The starting design was a 63-residue minibinder that laid a four-stranded sheet against helices and loops of a UpxY family transcription antiterminator from Alistipes. All structures and binding outcomes described here came from computation, and none from experiment.

Target sequence: MIDLPEKEHWYALRIFHNKIGTIKARIDRCGFQSYIPMRTVERITEGRLKHVAEPVIPSLLFIRTPREYVEAIRKDPASYASVYCFPGTSTPAEISDHEMEIFMFVTKVGSDRLETVDLALAKGDRIRVTAGIFKGAEGYIARVHNAKRLIVAIEGVAAIATTYIPKSYIEKISL

Starting binder: MKKSTMKLEKEVKKGKRIAQVFLRTEKKGKKKRRSYLVVTSEPKVYRLTEKQLKEFLKKFKSQ

Co-folded model of the target and the binder:
């Protein structure tokens, strides 16, 4: 029978028992978008300094799929997956493309400077970055480790701080 | 309480094309009902009965 195209949305999942790579590969093979926020860290292995990539938030995976696919993953016990939902519901929470694109931009550009922070820091006036490597990003400003840093967040899921941002690089977003 | 479960039963490949077949099992009272979700690498998602799945896979493999 005819399959009606369903709109794709970004969803956030936590995937446990070391299944995140398997699930991500499965989604990627079908041509859907997926994202794991990665940071570059320095490790000393056998006396050598190396730059390695690691997830900023363990187990966190974002996917852009029709809702039915995220539901299939959630309902399969072998996935060891939970899905972030709208508050008070079992409905997978949709993340807007705009917010997700900002989040991916910032976390990719700032990959050597990322740190998870409390979601509560993603509050106050929304700002836009007007200069520097984060030019065009939107988010919030909070003091983290005694420096004003850009905070990007996905509501209910994660907040990530970048490096120091000069006040002159920031403008408040008016409505 | 959960009324349905999903299980990835198989992934069928033909060249670069992929079909992932999920079995959906729903409990309604004491009866179980089965249907399928097929996710392809076009990508597309299909909701199929068992009869429709058999025909779908025959066509998928012949292409």

At the centre of the sheet, binder V39 rested against target C30, F32 and Y69, and binder F22 against target Y69 and A72. Binder Q20 hydrogen-bonded to the target's Y69 and R26 backbone. Along one edge, S4 and M6 of the binder's first strand engaged target K75. Salt bridges flanked the centre, joining binder E11 to target R29, and binder R47 to target E6 and E68.

A script chose the swaps, and each candidate was built on and compared with the template, meaning the best design up to that point.

## Candidate 1: S41T and Y46H

The S41T and Y46H variant was weighed against the template, and its predicted binding was far worse. Binder S41, in a loop, had touched target C30, while Y46 on the binder's fourth strand had lain against target D3. The candidate could not be placed reliably on the target, so the cost of a branched loop residue could not be separated from that of a smaller ring.

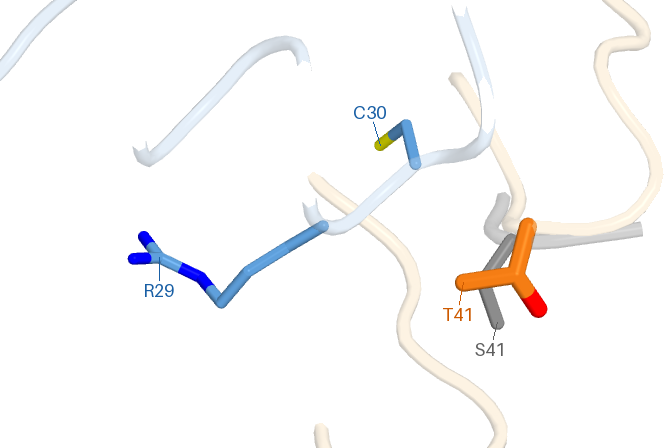
Binder swap S41T near target R29 and C30, with the old side chain gray, the new one orange and target residues blue. These views use one predicted model apiece and draw its polar contacts as dashes; the text goes by what most predictions agree on, which may be fewer bonds.

## Candidate 2: V39W and Q52V

When V39W and Q52V were introduced, modelled binding weakened greatly, and no dependable pose emerged. Tryptophan was probably too large for the space that binder V39 had filled among target C30, F32 and Y69. Q52, in the binder's helix, had only grazed target M1, though its replacement may also have mattered.

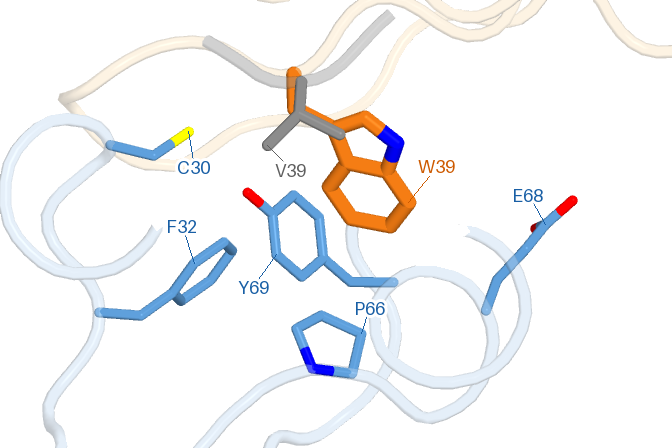
Binder swap V39W with target C30, F32, P66, E68 and Y69.

## Candidate 3: S4E and K44R

With S4E and K44R in place, predicted binding was stronger than the template's. Binder S4 had hydrogen-bonded to target K75; the longer, negatively charged glutamate lay against that lysine and formed a salt bridge with it. On the fourth strand, binder K44 had only brushed target D3, whereas arginine settled against target P5. Either change could have supplied the gain, and both passed into the template.

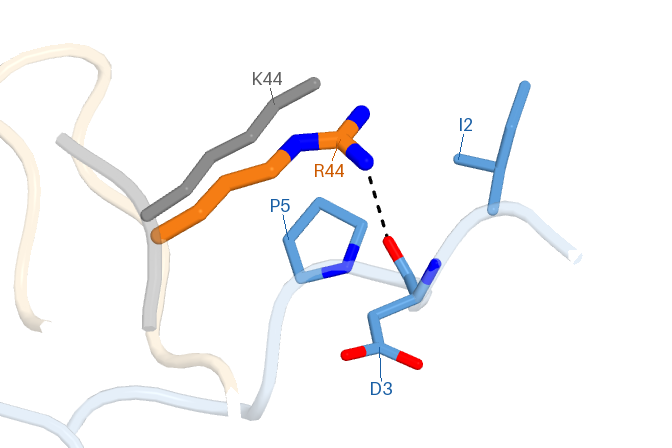
Binder swap K44R beside target I2, D3 and P5.

## Candidate 4: L37R and T40L

L37R and T40L yielded a binder expected to grip far less firmly than the template. On the binder's third strand, L37 had leaned on target E68, and T40 had scarcely reached target C30. Arginine might seem a natural partner for that glutamate, but the complex was too uncertain to show a salt bridge or explain the loss.

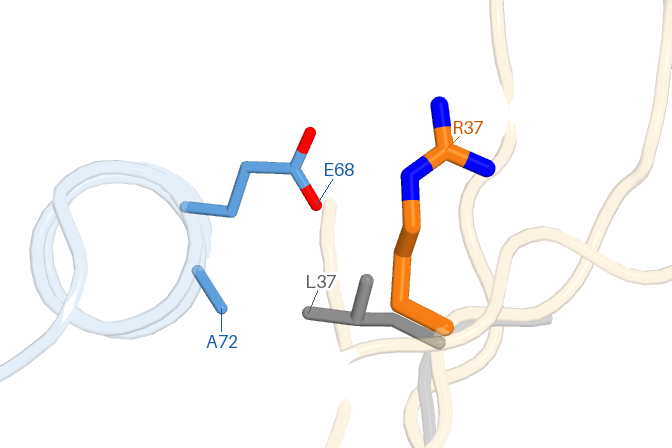
Binder swap L37R near target E68 and A72.

## Candidate 5: M6F and I18V

Introduced together, M6F and I18V were a predicted improvement. Binder F6 kept methionine's packing against target A72 and K75 and its main-chain hydrogen bond to the latter, but gave up contact with target D76. The rigid ring may have suited this helical surface better. On the second strand, the shorter binder V18 drew back from target R29, and binder K13 came close to that like-charged residue. These contacts did not readily explain the gain. Both swaps were carried forward.

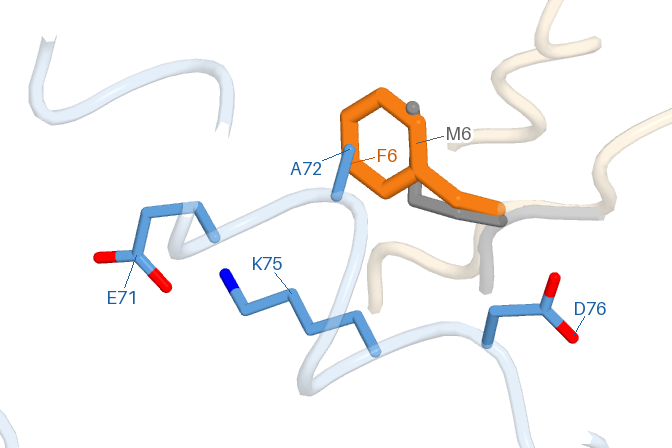
Binder swap M6F with target E71, A72, K75 and D76.

## Candidate 6: E26T and V45L

Set against the template, the E26T and V45L variant was computed to bind better. Binder V45 had touched target P66 and E68; leucine, one carbon larger, lay against target E6 and P66. Its neighbours on the fourth strand also changed: binder R44 gained a salt bridge to target D3, while binder Y46 and R47 lost their packing against target I2 and E68, respectively. Binder position 26 made no lasting contact before or after, so leucine was the likelier contributor, though it was not tested alone. This candidate became the template.

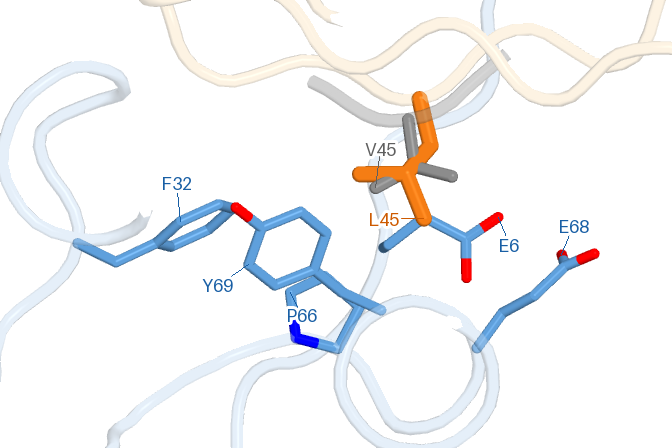
Binder swap V45L with target E6, F32, P66, E68 and Y69.

## Candidate 7: Q20N and R44E

Once Q20N and R44E were introduced, predicted binding fell sharply. Binder Q20 had spanned the target's R26 backbone and Y69 with hydrogen bonds. Asparagine, shorter by a methylene, made neither bond and kept only the packing against target R26. Reversing the charge at binder position 44 removed the salt bridge to target D3. Binder V39 also lost target C30, and binder L45 lost target E6. Both reach and charge plausibly mattered.

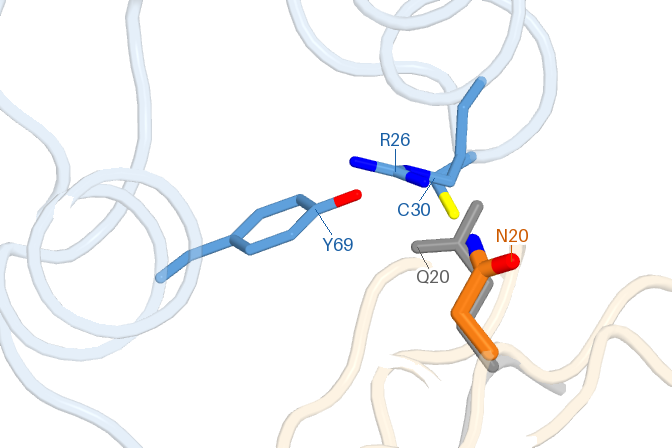
Binder swap Q20N among target R26, C30 and Y69.

## Candidate 8: V18W and F22K

With V18W and F22K in the second strand, modelled binding was far weaker than the template's, and the binder had no reliable placement. Lysine put a charge where binder F22 had covered target Y69 and A72, probably a poor exchange on a largely nonpolar surface. Tryptophan also added considerable bulk where binder V18 had only skimmed target R29.

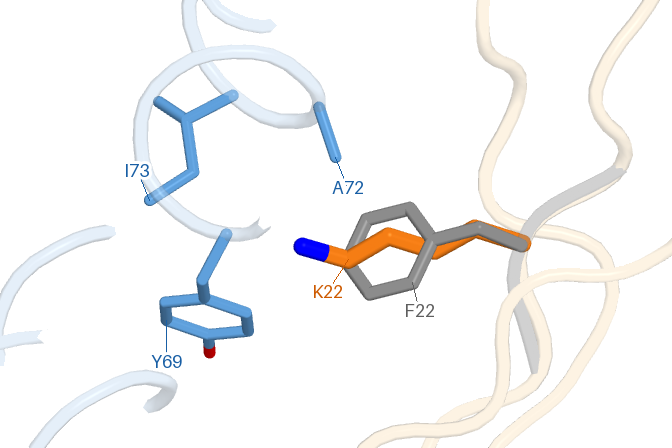
Binder swap F22K, laid onto the template's pose, with target Y69, A72 and I73.

## Candidate 9: T40N and R44Y

T40N and R44Y produced a binder predicted to hold the target much less firmly. Binder N40, like threonine before it, hardly met target C30. Binder Y44 lay against target P5 but could not replace arginine's salt bridge to target D3. Although binder R47 regained its packing against target E68, the added contacts apparently did not make up for the lost charge pair. Asparagine, less favorable in strands than threonine, may have added to the cost.

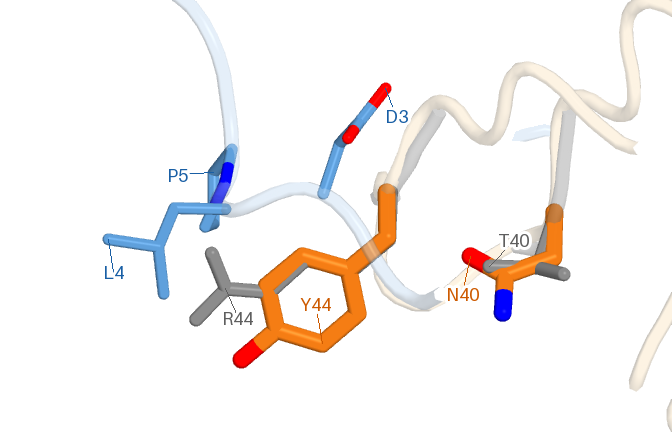
Binder swaps R44Y and T40N with target D3, L4 and P5.

## Candidate 10: R24M and L37Q

In this binder, R24M and L37Q were a large setback for computed binding. Both original residues had faced target E68, the leucine closely and the arginine only marginally. Removing a nonpolar contact and a nearby positive charge may have been costly, but there was no trustworthy pose to confirm this.

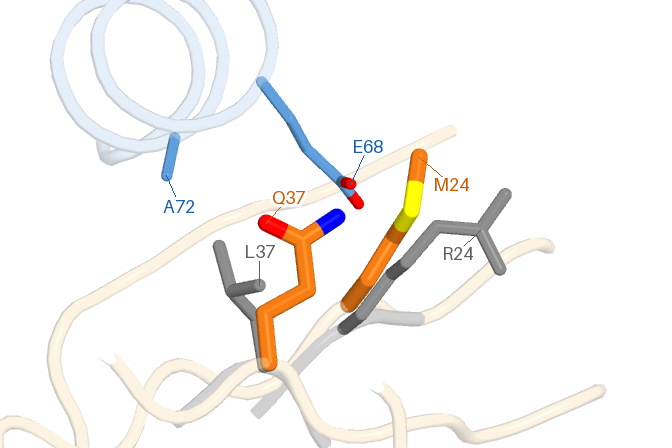
Binder swaps L37Q and R24M, overlaid on the template's pose, near target E68 and A72.

## Candidate 11: E11K and V18S

The E11K and V18S variant was compared with the template and predicted to bind far worse. Binder E11 had paired with target R29. Lysine lost that salt bridge and brought its positive charge near target R26, making repulsion a likely part of the explanation. Binder S18 remained, like valine, at the fringe of target R29. Across the sheet, binder R44 also lost its bridge to target D3.

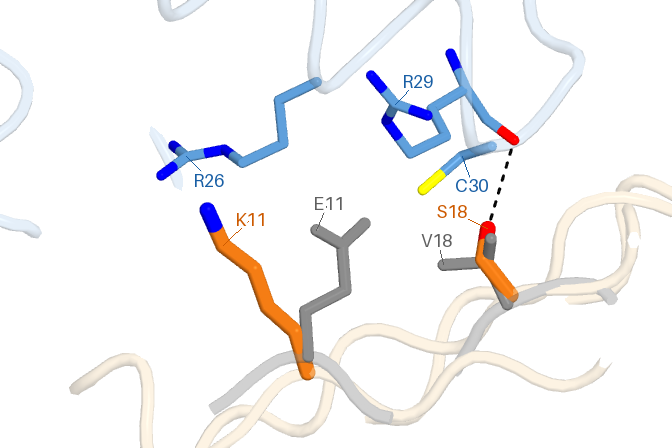
Binder swaps E11K and V18S with target R26, R29 and C30.

## Candidate 12: R44A and L45D

When R44A and L45D entered the fourth strand, expected binding dropped steeply, leaving no well-defined complex. Alanine could not form a salt bridge with target D3, and aspartate replaced the leucine that had rested on target E6 and P66. Together the swaps made this edge more negative opposite an acidic stretch of the target, a probable mismatch.

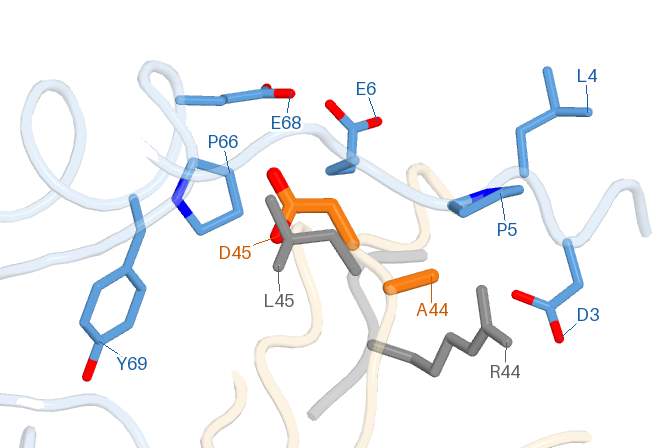
Binder swaps L45D and R44A, laid onto the template's pose, near target D3, E6, P66 and E68.

## Candidate 13: V39K and E42K

With V39K and E42K present, predicted binding was much weaker than the template's, and the pose was uncertain. The loop residue E42 of the binder had made only glancing contact with target C30. The likelier difficulty lay at binder position 39, where lysine would have had to shed water to sit among target C30, F32 and Y69.

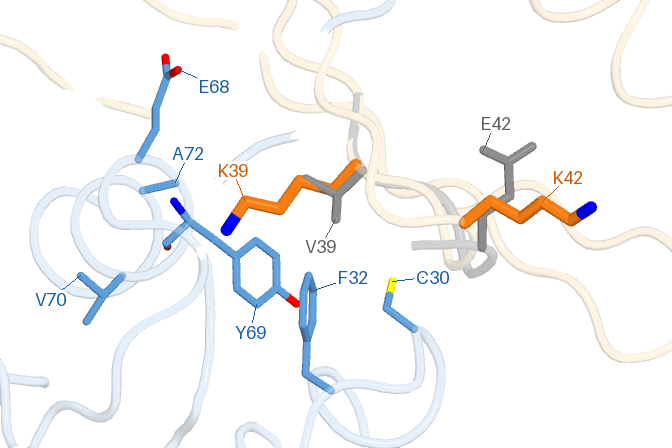
Binder swaps V39K and E42K, overlaid on the template's pose, near target C30, F32 and Y69.

## Candidate 14: E4S and L45K

E4S and L45K gave a binder with a far looser modelled grip and no dependable placement. Returning to serine removed the charge that had paired with target K75. Lysine at binder position 45 might have complemented target E6, but it sacrificed leucine's branched nonpolar surface beside target P66. Both charges had now fared poorly there, hinting at a need for hydrophobic packing, although each had come with another swap.

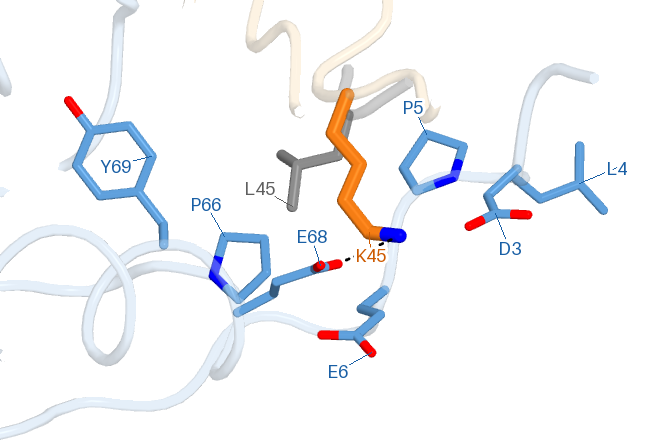
Binder swap L45K near target D3, E6, P66, E68 and Y69.

## Candidate 15: V39F and T40F

Placed side by side in the third strand, V39F and T40F were a severe predicted setback. No reliable complex showed where the rings went. Binder T40 had been marginal to the interface, but binder V39 had sat against target C30, F32 and Y69. As with tryptophan earlier, the result suggested that a nonpolar residue here also had to be small.

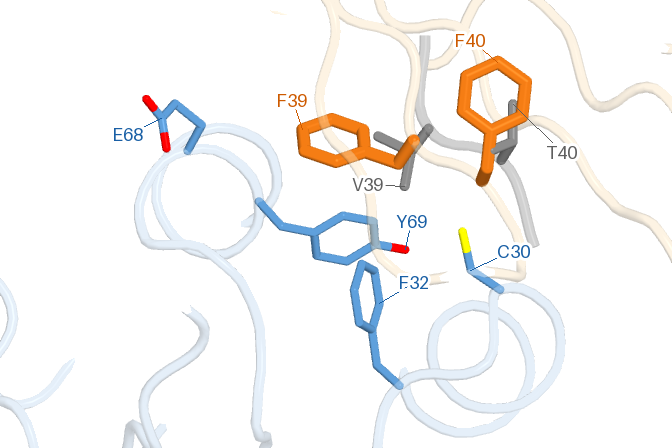
Binder swaps V39F and T40F with target C30, F32, E68 and Y69.

## Candidate 16: L37Y and F56Y

Assessed against the template, the L37Y and F56Y variant had far worse computed binding. Tyrosine may have been too bulky where binder L37 had met target E68. Binder F56, in the helix, had no persistent target contact, so any effect there was probably through the binder's own fold. The pose was too uncertain to test either idea.

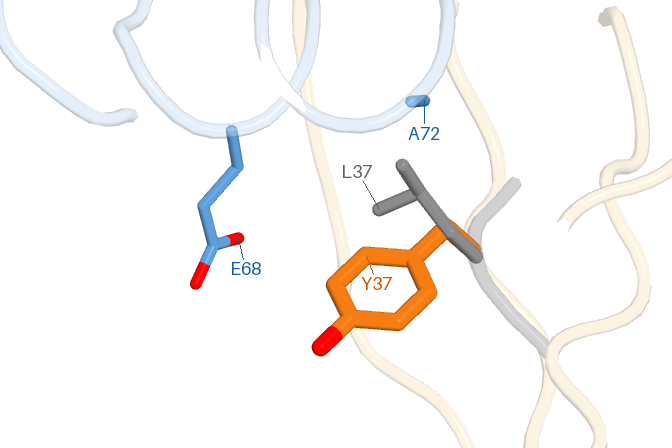
Binder swap L37Y beside target E68 and A72.

## Candidate 17: S41L and F56M

When S41L and F56M were introduced, predicted binding weakened greatly. Binder L41 still touched target C30, and binder M56 stayed out of steady contact, but the surroundings rearranged. Binder R44 left target D3 for a salt bridge to target E8 and hydrogen bonds to the backbone of target C30 and G31. Binder P43 lost its packing against target F32, as did binder E4 against target K75. The larger loop residue may have disturbed the binder's seating more than the new polar contacts could repay.

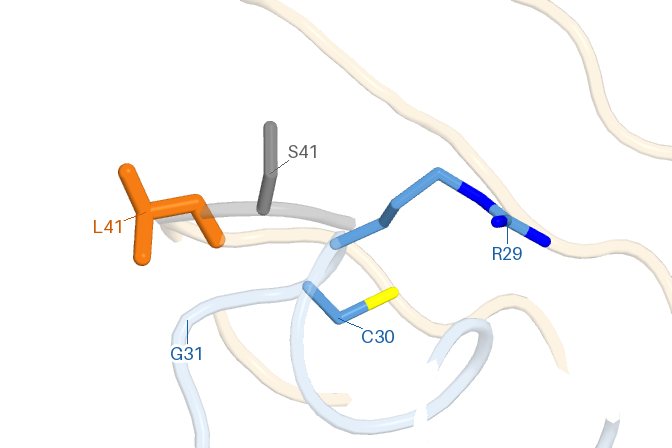
Binder swap S41L with target R29, C30 and G31.

## Candidate 18: Q20F and L37M

With Q20F and L37M in place, modelled binding was weaker than the template's. Binder F20 preserved the packing against target R26 and C30 but lacked glutamine's hydrogen bonds. Binder M37 extended beyond target E68 to reach Y69 and A72, while binder F22 lost contact with that alanine. Among other shifts, binder V18 closed on target R29, and binder L45 traded target E6 for E68. The new packing seemingly fell short of replacing the hydrogen bonds.

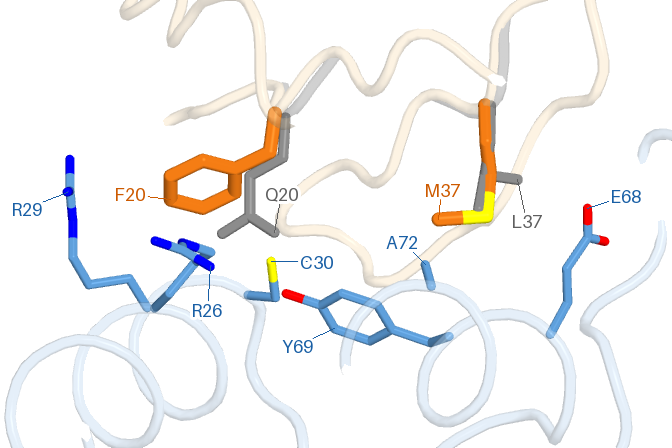
Binder swaps Q20F and L37M with target R26, R29, C30, E68, Y69 and A72.

## Candidate 19: F6T and S41E

F6T and S41E yielded a binder expected to grip much less firmly, with no reliable pose. Threonine offered less surface than binder F6 had presented to target A72 and K75, and glutamate brought length and charge to the loop beside target C30. Either swap could have been responsible.

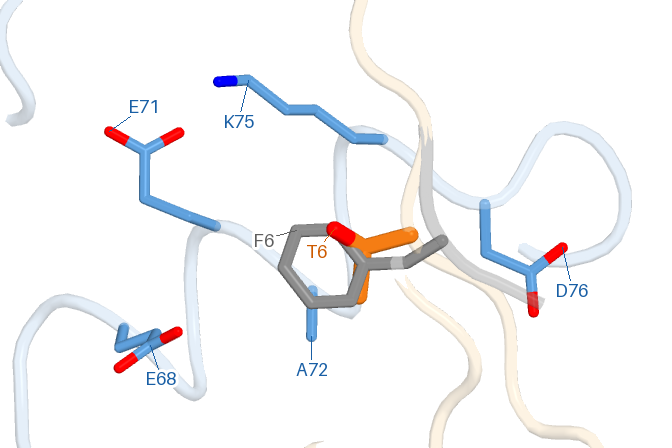
Binder swap F6T, laid onto the template's pose, near target A72, K75 and D76.

## The final design and the target's preferences

Candidate 6 remained the best design. It carried S4E, M6F, I18V, E26T, K44R and V45L, had a confidently modelled interface, and was predicted to bind far better than the start.

Final binder: MKKETFKLEKEVKKGKRVAQVFLRTTKKGKKKRRSYLVVTSEPRLYRLTEKQLKEFLKKFKSQ

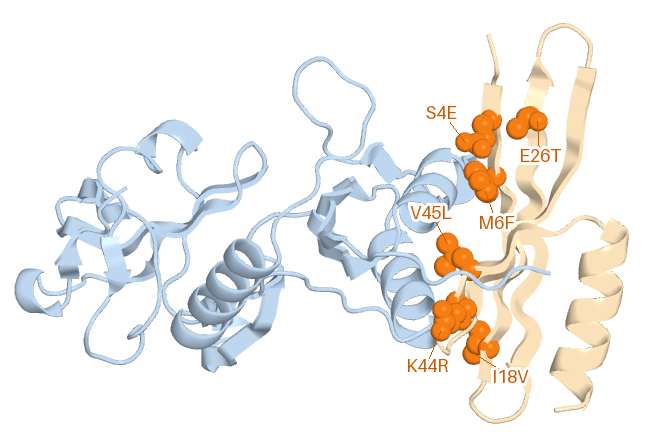
The final complex, with the target pale blue, the binder pale orange and side chains that differ from the start as orange spheres.

Because swaps always came in pairs, the preferences of single positions remained inferences. At the centre, the predictions favored a compact nonpolar binder residue, V39, against target C30, F32 and Y69, supported by binder F22 and L37. Beside them, binder Q20 had the length and polarity to link the target's R26 backbone with Y69. Further packing came from an aromatic ring at binder position 6, over target A72 and K75, and from leucine at binder position 45, against target E6 and P66.

Around the rim, the predictions favored complementary charges: binder E4 and E11 opposite target K75 and R29, binder R44 opposite target D3, and the unvaried binder R47 opposite target E6 and E68. They disfavored binders with rings or charge at position 39, polar or bulky replacements at 37, residues larger than serine at 41, charge at 22 or 45, lost hydrogen bonds at 20, or reversed charges at 11 and 44.